The target is a glyoxalase from Actinomycetes, or possibly one domain of it.

Target sequence: MFKTVLTVVEDLAAAKAAWSAILGDPSTDSPYYVGWTDGDHEVGLTPVQDPADKGSVAYWHTSDIDAAMSGVVDAGGSRVKEPQDVGGGRLVAVVADPEGNRIGLIQDPA

Starting nanobody, numbered sequentially along the chain: QVQLVETGGGLVQPGGSLRLSCTASGFTFRDYFMTWYRQAPGKQRELVAVITSSGIAFNYTDSVRGRFTISRDNTKNMVYLQMNSLKPEDTAVYYCNVDDDDSWGQGTQVTVSS

Predicted starting complex, target first:
């Protein structure tokens, strides 16, 4: 199930203004992260740190992050970021489809 | 009522490491981004690091990038700051905060001195 879209931008203020025209006032608004919640889903903006991260990535829940990543690679994709524990046992990773479009993955503990 | 308790500070030589912890209560921790700030004597409090509620995204001020790592454990209501390669300019009182709330803990002193 879809969880969040994280958009990494060079100009946070400009992106905030554009997204606010659609989503209204952010629920979280800081120099390093701007976010909106819509039920269980989140849209977030953050300034670029690594140019390779620029752009939007949608994050999806999976019950088996290693199997999901392997399946994407078997389909001709690639691993972009290996699973990392971001706290409390939640794993986060990024894969890419064969055209380089990135897909984010989240696995919560069982 | 928001309560924040910072621990893990101390005196360390340049190049050393410390791990700061922040215990949070009085709010639904997993719903909010968390930040670390620091304040040296006679200076304004400055943002050091931020981490989103889900932990998916995090960012740092330029002077600590590559040396400090923010993380969180939503099952324990804890946020951490791993500080490596410490420099004298990192000397400050470090505070955690929630979503820029006006509630502050007492902070934890970090002193980097040779």
């Amino acid at each position: 199930m879809f969880k969040t879209v994280l958009t990494v931008v060079e100009d946070l203020a400009a992106a905030k203004a554009a997204w606010s025209a659609i989503l209204g006032d952010p629920s979280t608004d800081s120099p390093y992260y701007v976010g909106w919640t819509d039920g269980d889903h989140e849209v977030g903006l953050t300034p670029v740190q690594d140019p390779a991260d620029k752009g939007s990535v949608a994050y999806w829940h999976t019950s088996d992050i290693d199997a999901a990543m392997s399946g994407v690679v078997d389909a001709g994709g690639s691993r972009v970021k290996e699973p990392q524990d971001v706290g409390g046992g939640r794993l986060v990773a990024v894969v890419a489809d064969p055209e380089g479009n990135r897909i984010g993955l989240i696995q919560d503990p069982a | 009522q928001v309560q924040l308790v910072e621990t893990g500070g101390g005196l360390v030589q340049p190049g050393g490491s410390l791990r700061l912890s922040c215990t949070a209560s009085g709010f639904t921790f997993r719903d909010y981004f968390m930040t670390w700030y620091r304040q040296a004597p006679g200076k304004q409090r400055e943002l050091v690091a931020v981490i989103t509620s889900s932990g998916i995204a995090f960012n740092y001020t330029d002077s600590v990038r590559g040396r400090f790592t923010i993380s969180r454990d939503n099952t324990k209501n804890m946020v951490y700051l791993q500080m490596n390669s410490l420099k004298p300019e990192d000397t400050a009182v470090y505070y955690c905060n929630v979503d820029d709330d006006d509630s502050w803990g007492q902070g934890t002193q970090v002193t980097v001195s040779s």

Every structure and binding outcome described here is a computed prediction, not a measurement.

## Candidate 1: position 56

Valine in place of the binder's Ile56, in CDR2, is predicted to strengthen binding. The starting design has no reliable placement on the target, whereas Val56 settles against target Thr4, Tyr59, Val92 and Ile106. Valine is one carbon smaller than isoleucine and may fit this largely nonpolar patch more easily. This candidate becomes the parent, the design on which further edits are made.

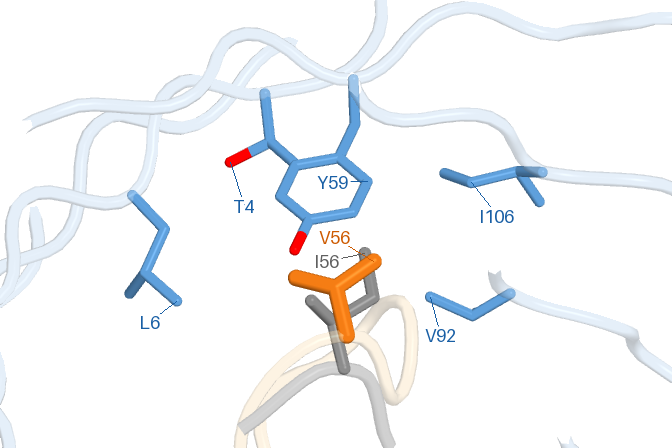
Valine in place of Ile56, with the old side chain gray, the new one orange, and target Thr4, Leu6, Tyr59, Val92 and Ile106 blue. These views use one predicted model apiece and draw its polar contacts as dashes; only those that persist from model to model count as bonds in the text.

## Candidate 2: position 53

Arginine in place of Ser53, in CDR2, leaves predicted binding about the same. The serine hydrogen-bonds to target Glu42, while the arginine rests against Thr37 and Glu42 and bonds to the backbone of Gly39. The binder's Asp99 also loses its packing against target Thr28. Gains and losses may cancel, and the parent stays.

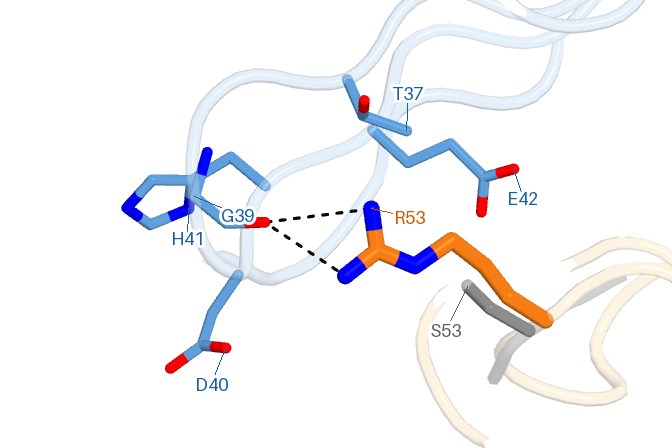
Arginine in place of Ser53, with target Thr37, Gly39, Asp40, His41 and Glu42.

## Candidate 3: positions 33, 55 and 59

Arginine in place of Phe33, serine in place of Gly55 and isoleucine in place of Asn59 are together expected to hurt. In the parent, Phe33 in CDR1 lies against target Thr28 and Tyr33, while in CDR2 Gly55 grazes target Val86 and Asn59 meets target Tyr32. The edited binder cannot be placed with confidence, and no single edit can be blamed. All three are dropped.

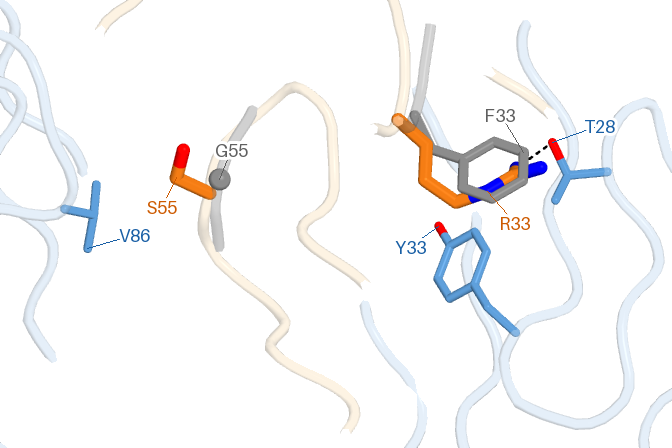
Arginine in place of Phe33 and serine in place of Gly55, with target Thr28, Tyr33 and Val86.

## Candidate 4: position 31

With lysine in place of Asp31, in CDR1, predicted binding is essentially unchanged. The aspartate sits near the like charge of target Asp40. Lysine removes that pairing but only brushes target Thr37, Gly39 and Asp40, and the binder's Asn59 gains a hydrogen bond to target Gln49. The repulsion probably costs little, and Asp31 stays.

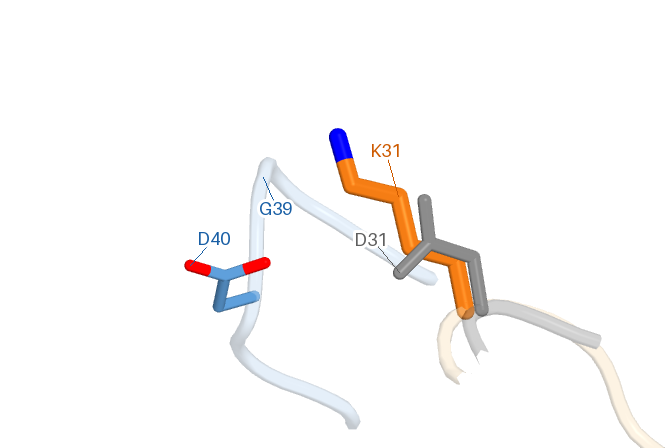
Lysine in place of Asp31, with target Gly39 and Asp40.

## Candidate 5: position 55

Glutamate in place of Gly55 is predicted to weaken binding greatly. The glycine only skims target Val86, and with glutamate the binder has no dependable pose. A long, charged side chain plausibly fits poorly beside that nonpolar residue. The edit is discarded.

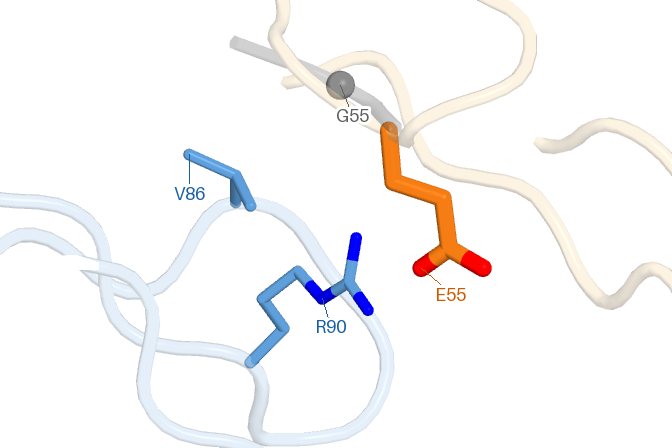
Glutamate in place of Gly55, with target Val86 and Arg90.

## Candidate 6: positions 52, 53 and 55

Serine in place of Thr52, alanine in place of Ser53 and alanine in place of Gly55, all in CDR2, are expected to help as a set. Ser52 keeps the threonine's contact with target Tyr33. Ala53 gives up the hydrogen bond to target Glu42, but the binder's Ser54 gains one, and Ala55 now packs against target Val86. The binder's Ala57 also reaches target Tyr33, and its Asp31 is no longer close to target Asp40.

Small side chains may let the loop seat more closely, although credit cannot be divided among the edits. All three pass into the new parent.

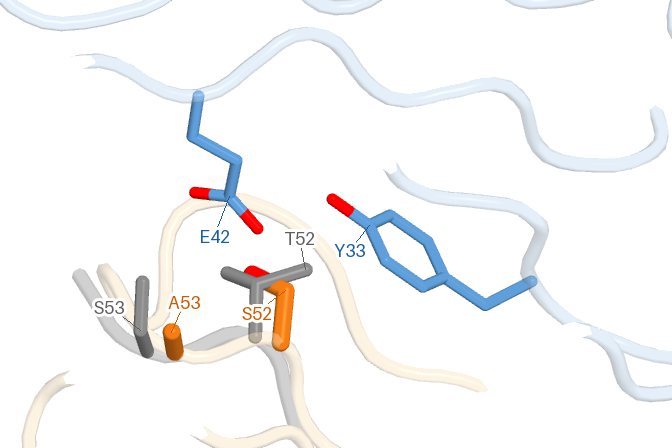
Serine in place of Thr52 and alanine in place of Ser53, with target Tyr33 and Glu42.

## Candidate 7: position 33

Threonine in place of the binder's Phe33 is predicted to strengthen binding. Like the phenylalanine, it packs against target Thr28 and Tyr33, but it adds a hydrogen bond to Thr28. The binder's Val50 now meets target Tyr33, and its Asn59 bonds to the backbone of target Tyr32. A compact side chain with a hydroxyl seems to supply a polar partner while letting its neighbors approach. The edit is carried forward.

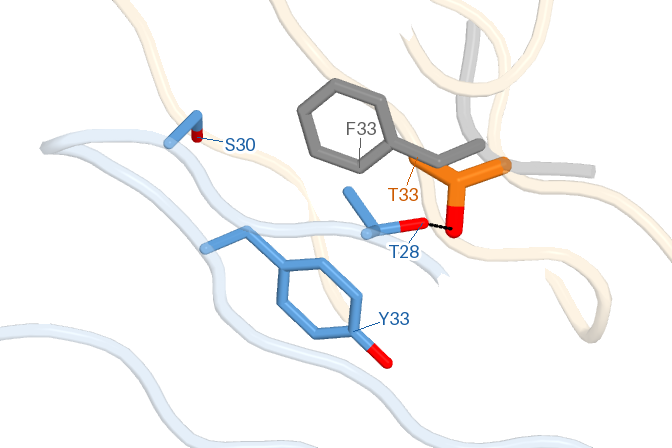
Threonine in place of Phe33, with target Thr28, Ser30 and Tyr33.

## Candidate 8: positions 52, 54 and 55

Phenylalanine in place of Ser52, glutamate in place of Ser54 and phenylalanine in place of Ala55 are expected to hurt badly. In the parent, both serines hydrogen-bond to target Glu42, Ser52 touches target Tyr33, the Ser54 backbone bonds to target Glu42 and Arg90, and Ala55 rests on target Val86. After the edits, no convincing pose remains. Crowding by the rings and repulsion from Glu42 are both plausible, but cannot be separated here. The parent is retained.

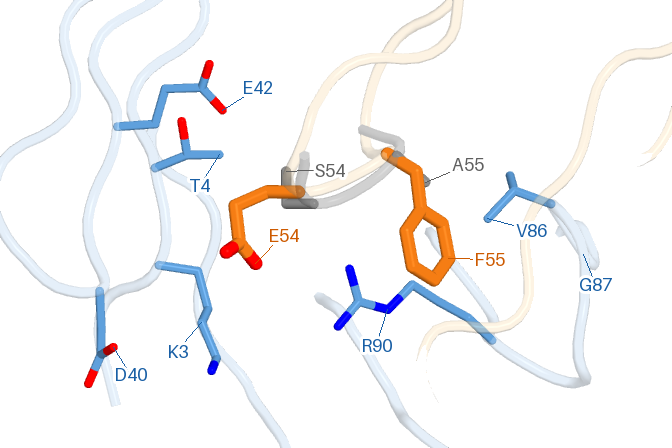
Glutamate in place of Ser54 and phenylalanine in place of Ala55, with target residues including Glu42, Val86 and Arg90.

## Candidate 9: position 99

Glutamate in place of Asp99, in CDR3, makes no real difference to predicted binding. The longer acid trades the aspartate's hydrogen bond to target Thr28 for packing against target Ser27. The exchange appears even, and Asp99 remains.

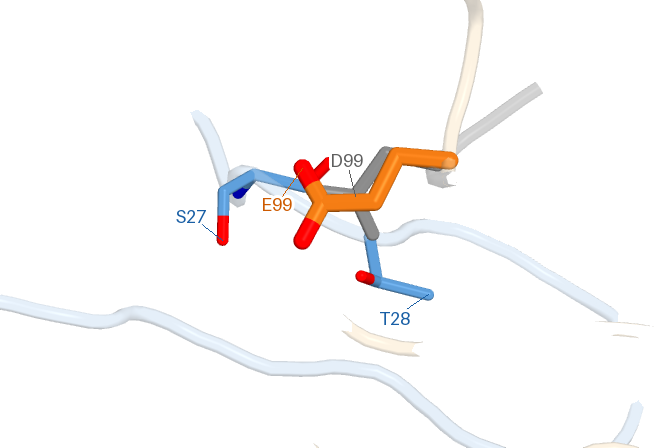
Glutamate in place of Asp99, with target Ser27 and Thr28.

## Candidate 10: position 99

Tyrosine in place of Asp99 is expected neither to help nor to hurt. Instead of bonding to target Thr28, it lies against Thr28 and Asp29 and hydrogen-bonds to the Asp29 backbone. The binder's Val56 also picks up target Leu6. Added contact need not improve a design, and the parent is unchanged.

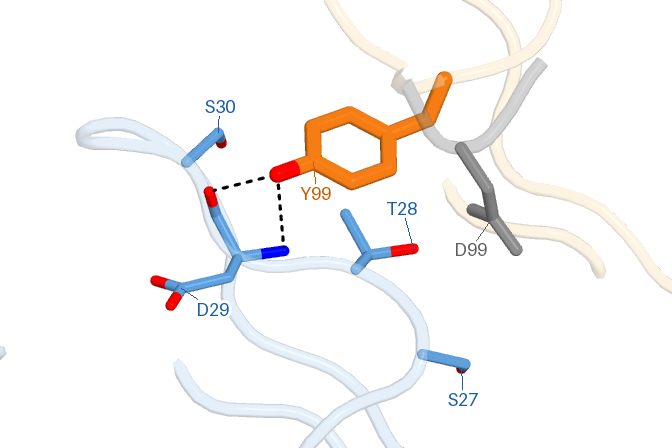
Tyrosine in place of Asp99, with target Ser27, Thr28, Asp29 and Ser30.

## Candidate 11: position 99

Alanine in place of Asp99 leaves predicted binding roughly level. It loses the hydrogen bond to target Thr28 and scarcely reaches Ser27 or Thr28. Since acidic, aromatic and small side chains fare alike, this position probably contributes little. Asp99 is kept.

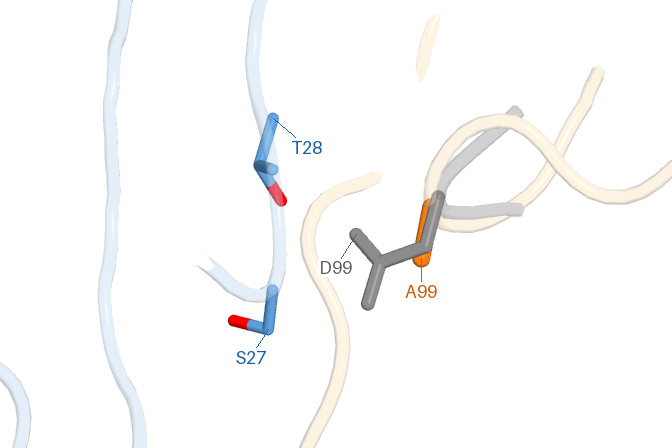
Alanine in place of Asp99, with target Ser27 and Thr28.

## Candidate 12: position 58

Glutamine in place of Phe58, in CDR2, is expected to help. The phenylalanine only grazes target Gln84 and Val86, the glutamine grazes Val86 alone, and the binder's Asn59 loses a hydrogen bond to target Thr46. These contacts do not explain the gain, though a polar residue may suit a spot so little covered by the target. This candidate becomes the parent.

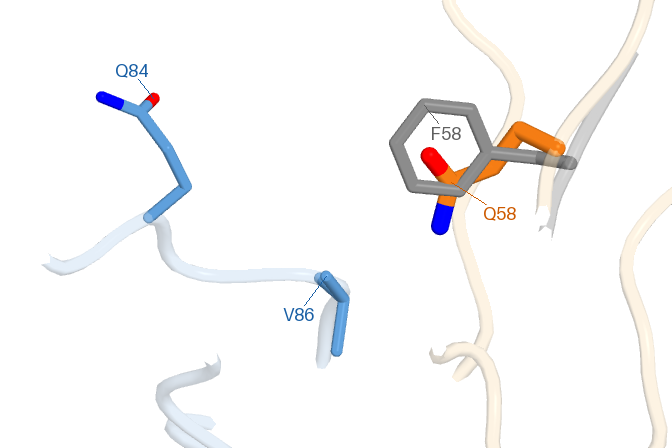
Glutamine in place of Phe58, with target Gln84 and Val86.

## Candidate 13: position 56

Phenylalanine in place of Val56 is predicted to weaken binding sharply. The ring keeps target Thr4 but leaves Tyr59, Val92 and Ile106 for Leu6 and Glu42, and the binder's Ser54 loses contact with target Lys3. The ring is probably too large for the space that valine fills. Val56 stays.

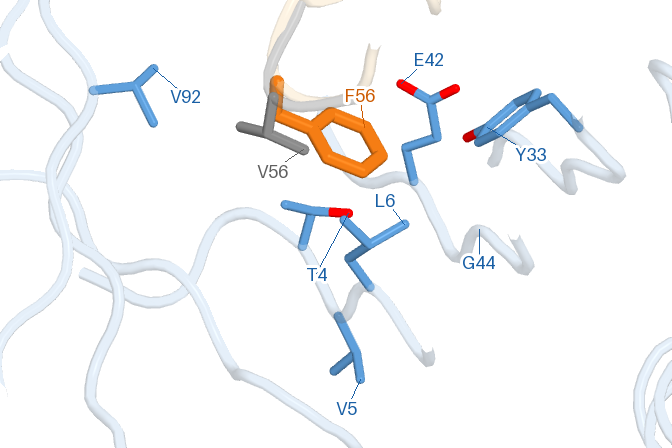
Phenylalanine in place of Val56, with target residues including Thr4, Leu6, Glu42 and Val92.

## Candidate 14: position 58

Leucine in place of Gln58 is expected to hurt. The faint contact with target Val86 gives way to an equally faint one with target Gln49. The binder's Asn59 regains its bond to target Thr46, while its Asp31 loses a backbone hydrogen bond to target Thr37. Both leucine and phenylalanine trail glutamine, suggesting that a hydrophobic group is unwelcome where it has so little to pack against. The edit is dropped.

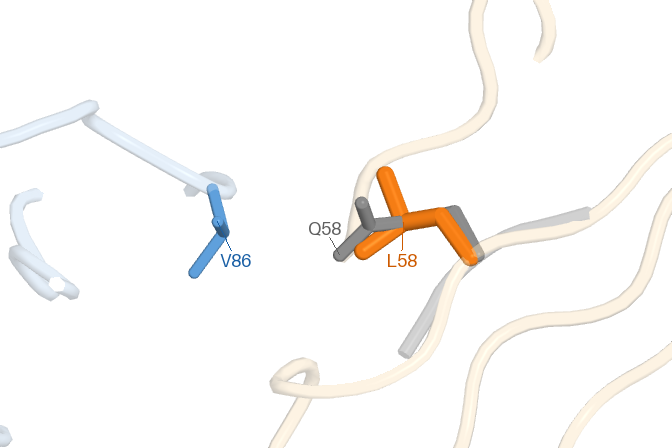
Leucine in place of Gln58, with target Val86.

## Candidate 15: position 54

For tyrosine in place of Ser54, the prediction is weaker binding. The serine touches target Lys3 and bonds to Glu42 through both its side chain and its backbone. Tyrosine spreads over target Lys3, Thr4, Asp40, Glu42 and Ile106, bonds to the Asp40 backbone and keeps the backbone bond to Arg90, but no longer hydrogen-bonds to Glu42.

Again the binder's Asn59 gains its bond to target Thr46 and its Asp31 loses the one to target Thr37. Broader packing apparently cannot replace the serine's close polar fit, so the parent stands.

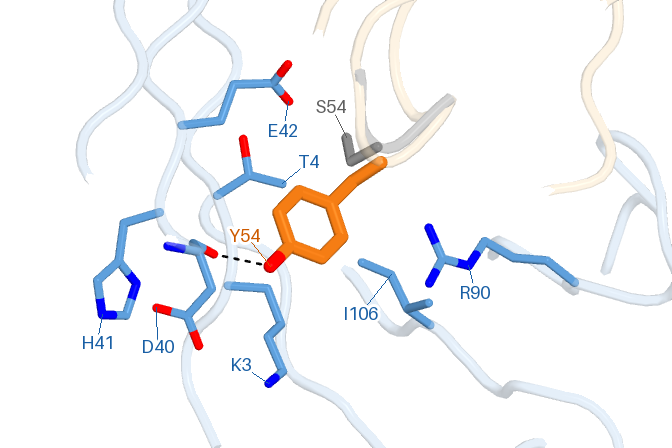
Tyrosine in place of Ser54, with target residues including Lys3, Thr4, Asp40, Glu42, Arg90 and Ile106.

## Candidate 16: position 56

Glutamine in place of Val56 is expected to hurt severely. It still meets target Thr4, Tyr59 and Ile106 but loses Val92. The binder's Ser54 loses target Lys3, while its Asn59 gains the bond to target Thr46. A longer, polar side chain likely suits this patch poorly, and with isoleucine and phenylalanine also behind valine, size seems to matter as well as chemistry. The edit is rejected.

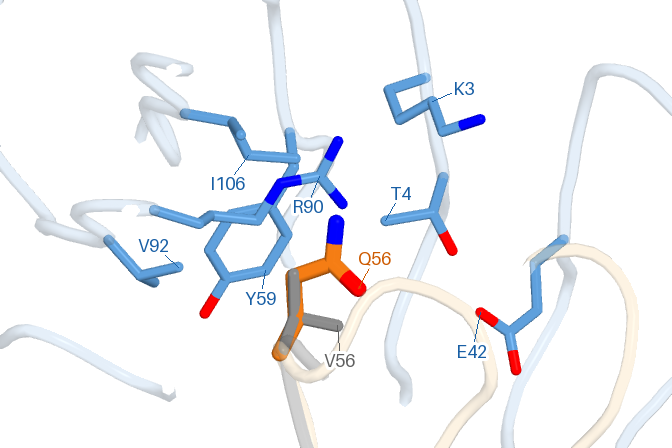
Glutamine in place of Val56, with target residues including Thr4, Tyr59, Val92 and Ile106.

## What the predictions favor

The best design is candidate 12, which carries Thr33, Ser52, Ala53, Ala55, Val56 and Gln58. It is predicted to bind far better than the start, with moderate confidence in the modelled interface.

Final sequence: QVQLVETGGGLVQPGGSLRLSCTASGFTFRDYTMTWYRQAPGKQRELVAVISASAVAQNYTDSVRGRFTISRDNTKNMVYLQMNSLKPEDTAVYYCNVDDDDSWGQGTQVTVSS

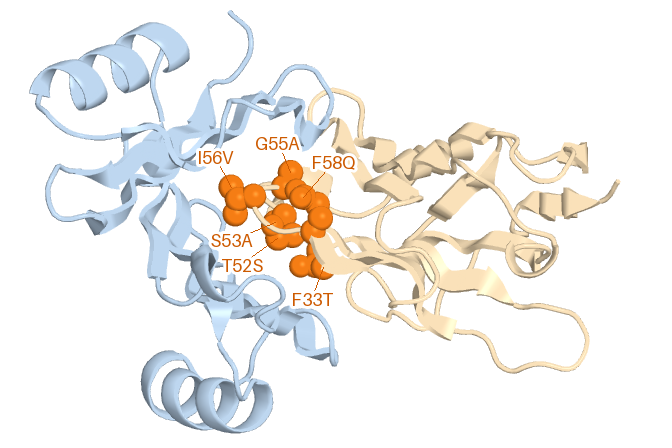
The final complex, with the target pale blue, the binder pale orange and the side chains that differ from the start as orange spheres.

CDR2 carries most of the interface. The predictions favor a small, branched, nonpolar valine at binder position 56, against target Thr4, Tyr59, Val92 and Ile106, and a serine at 54 that hydrogen-bonds to target Glu42 while its backbone holds Glu42 and Arg90. Small residues at 52, 53 and 55 are favored as a group, with Ala55 on target Val86.

Beside these, the predictions favor threonine at binder position 33 to bond with target Thr28, and polar glutamine at 58. The binder's Leu47, Val50, Asn59 and Thr61 gather around target Tyr32, though none was varied alone. Positions 31 and 99 tolerate the replacements tried. The choices to avoid are larger or polar side chains at 56, a bulky ring at 54, glutamate at 55 and large hydrophobic residues at 58.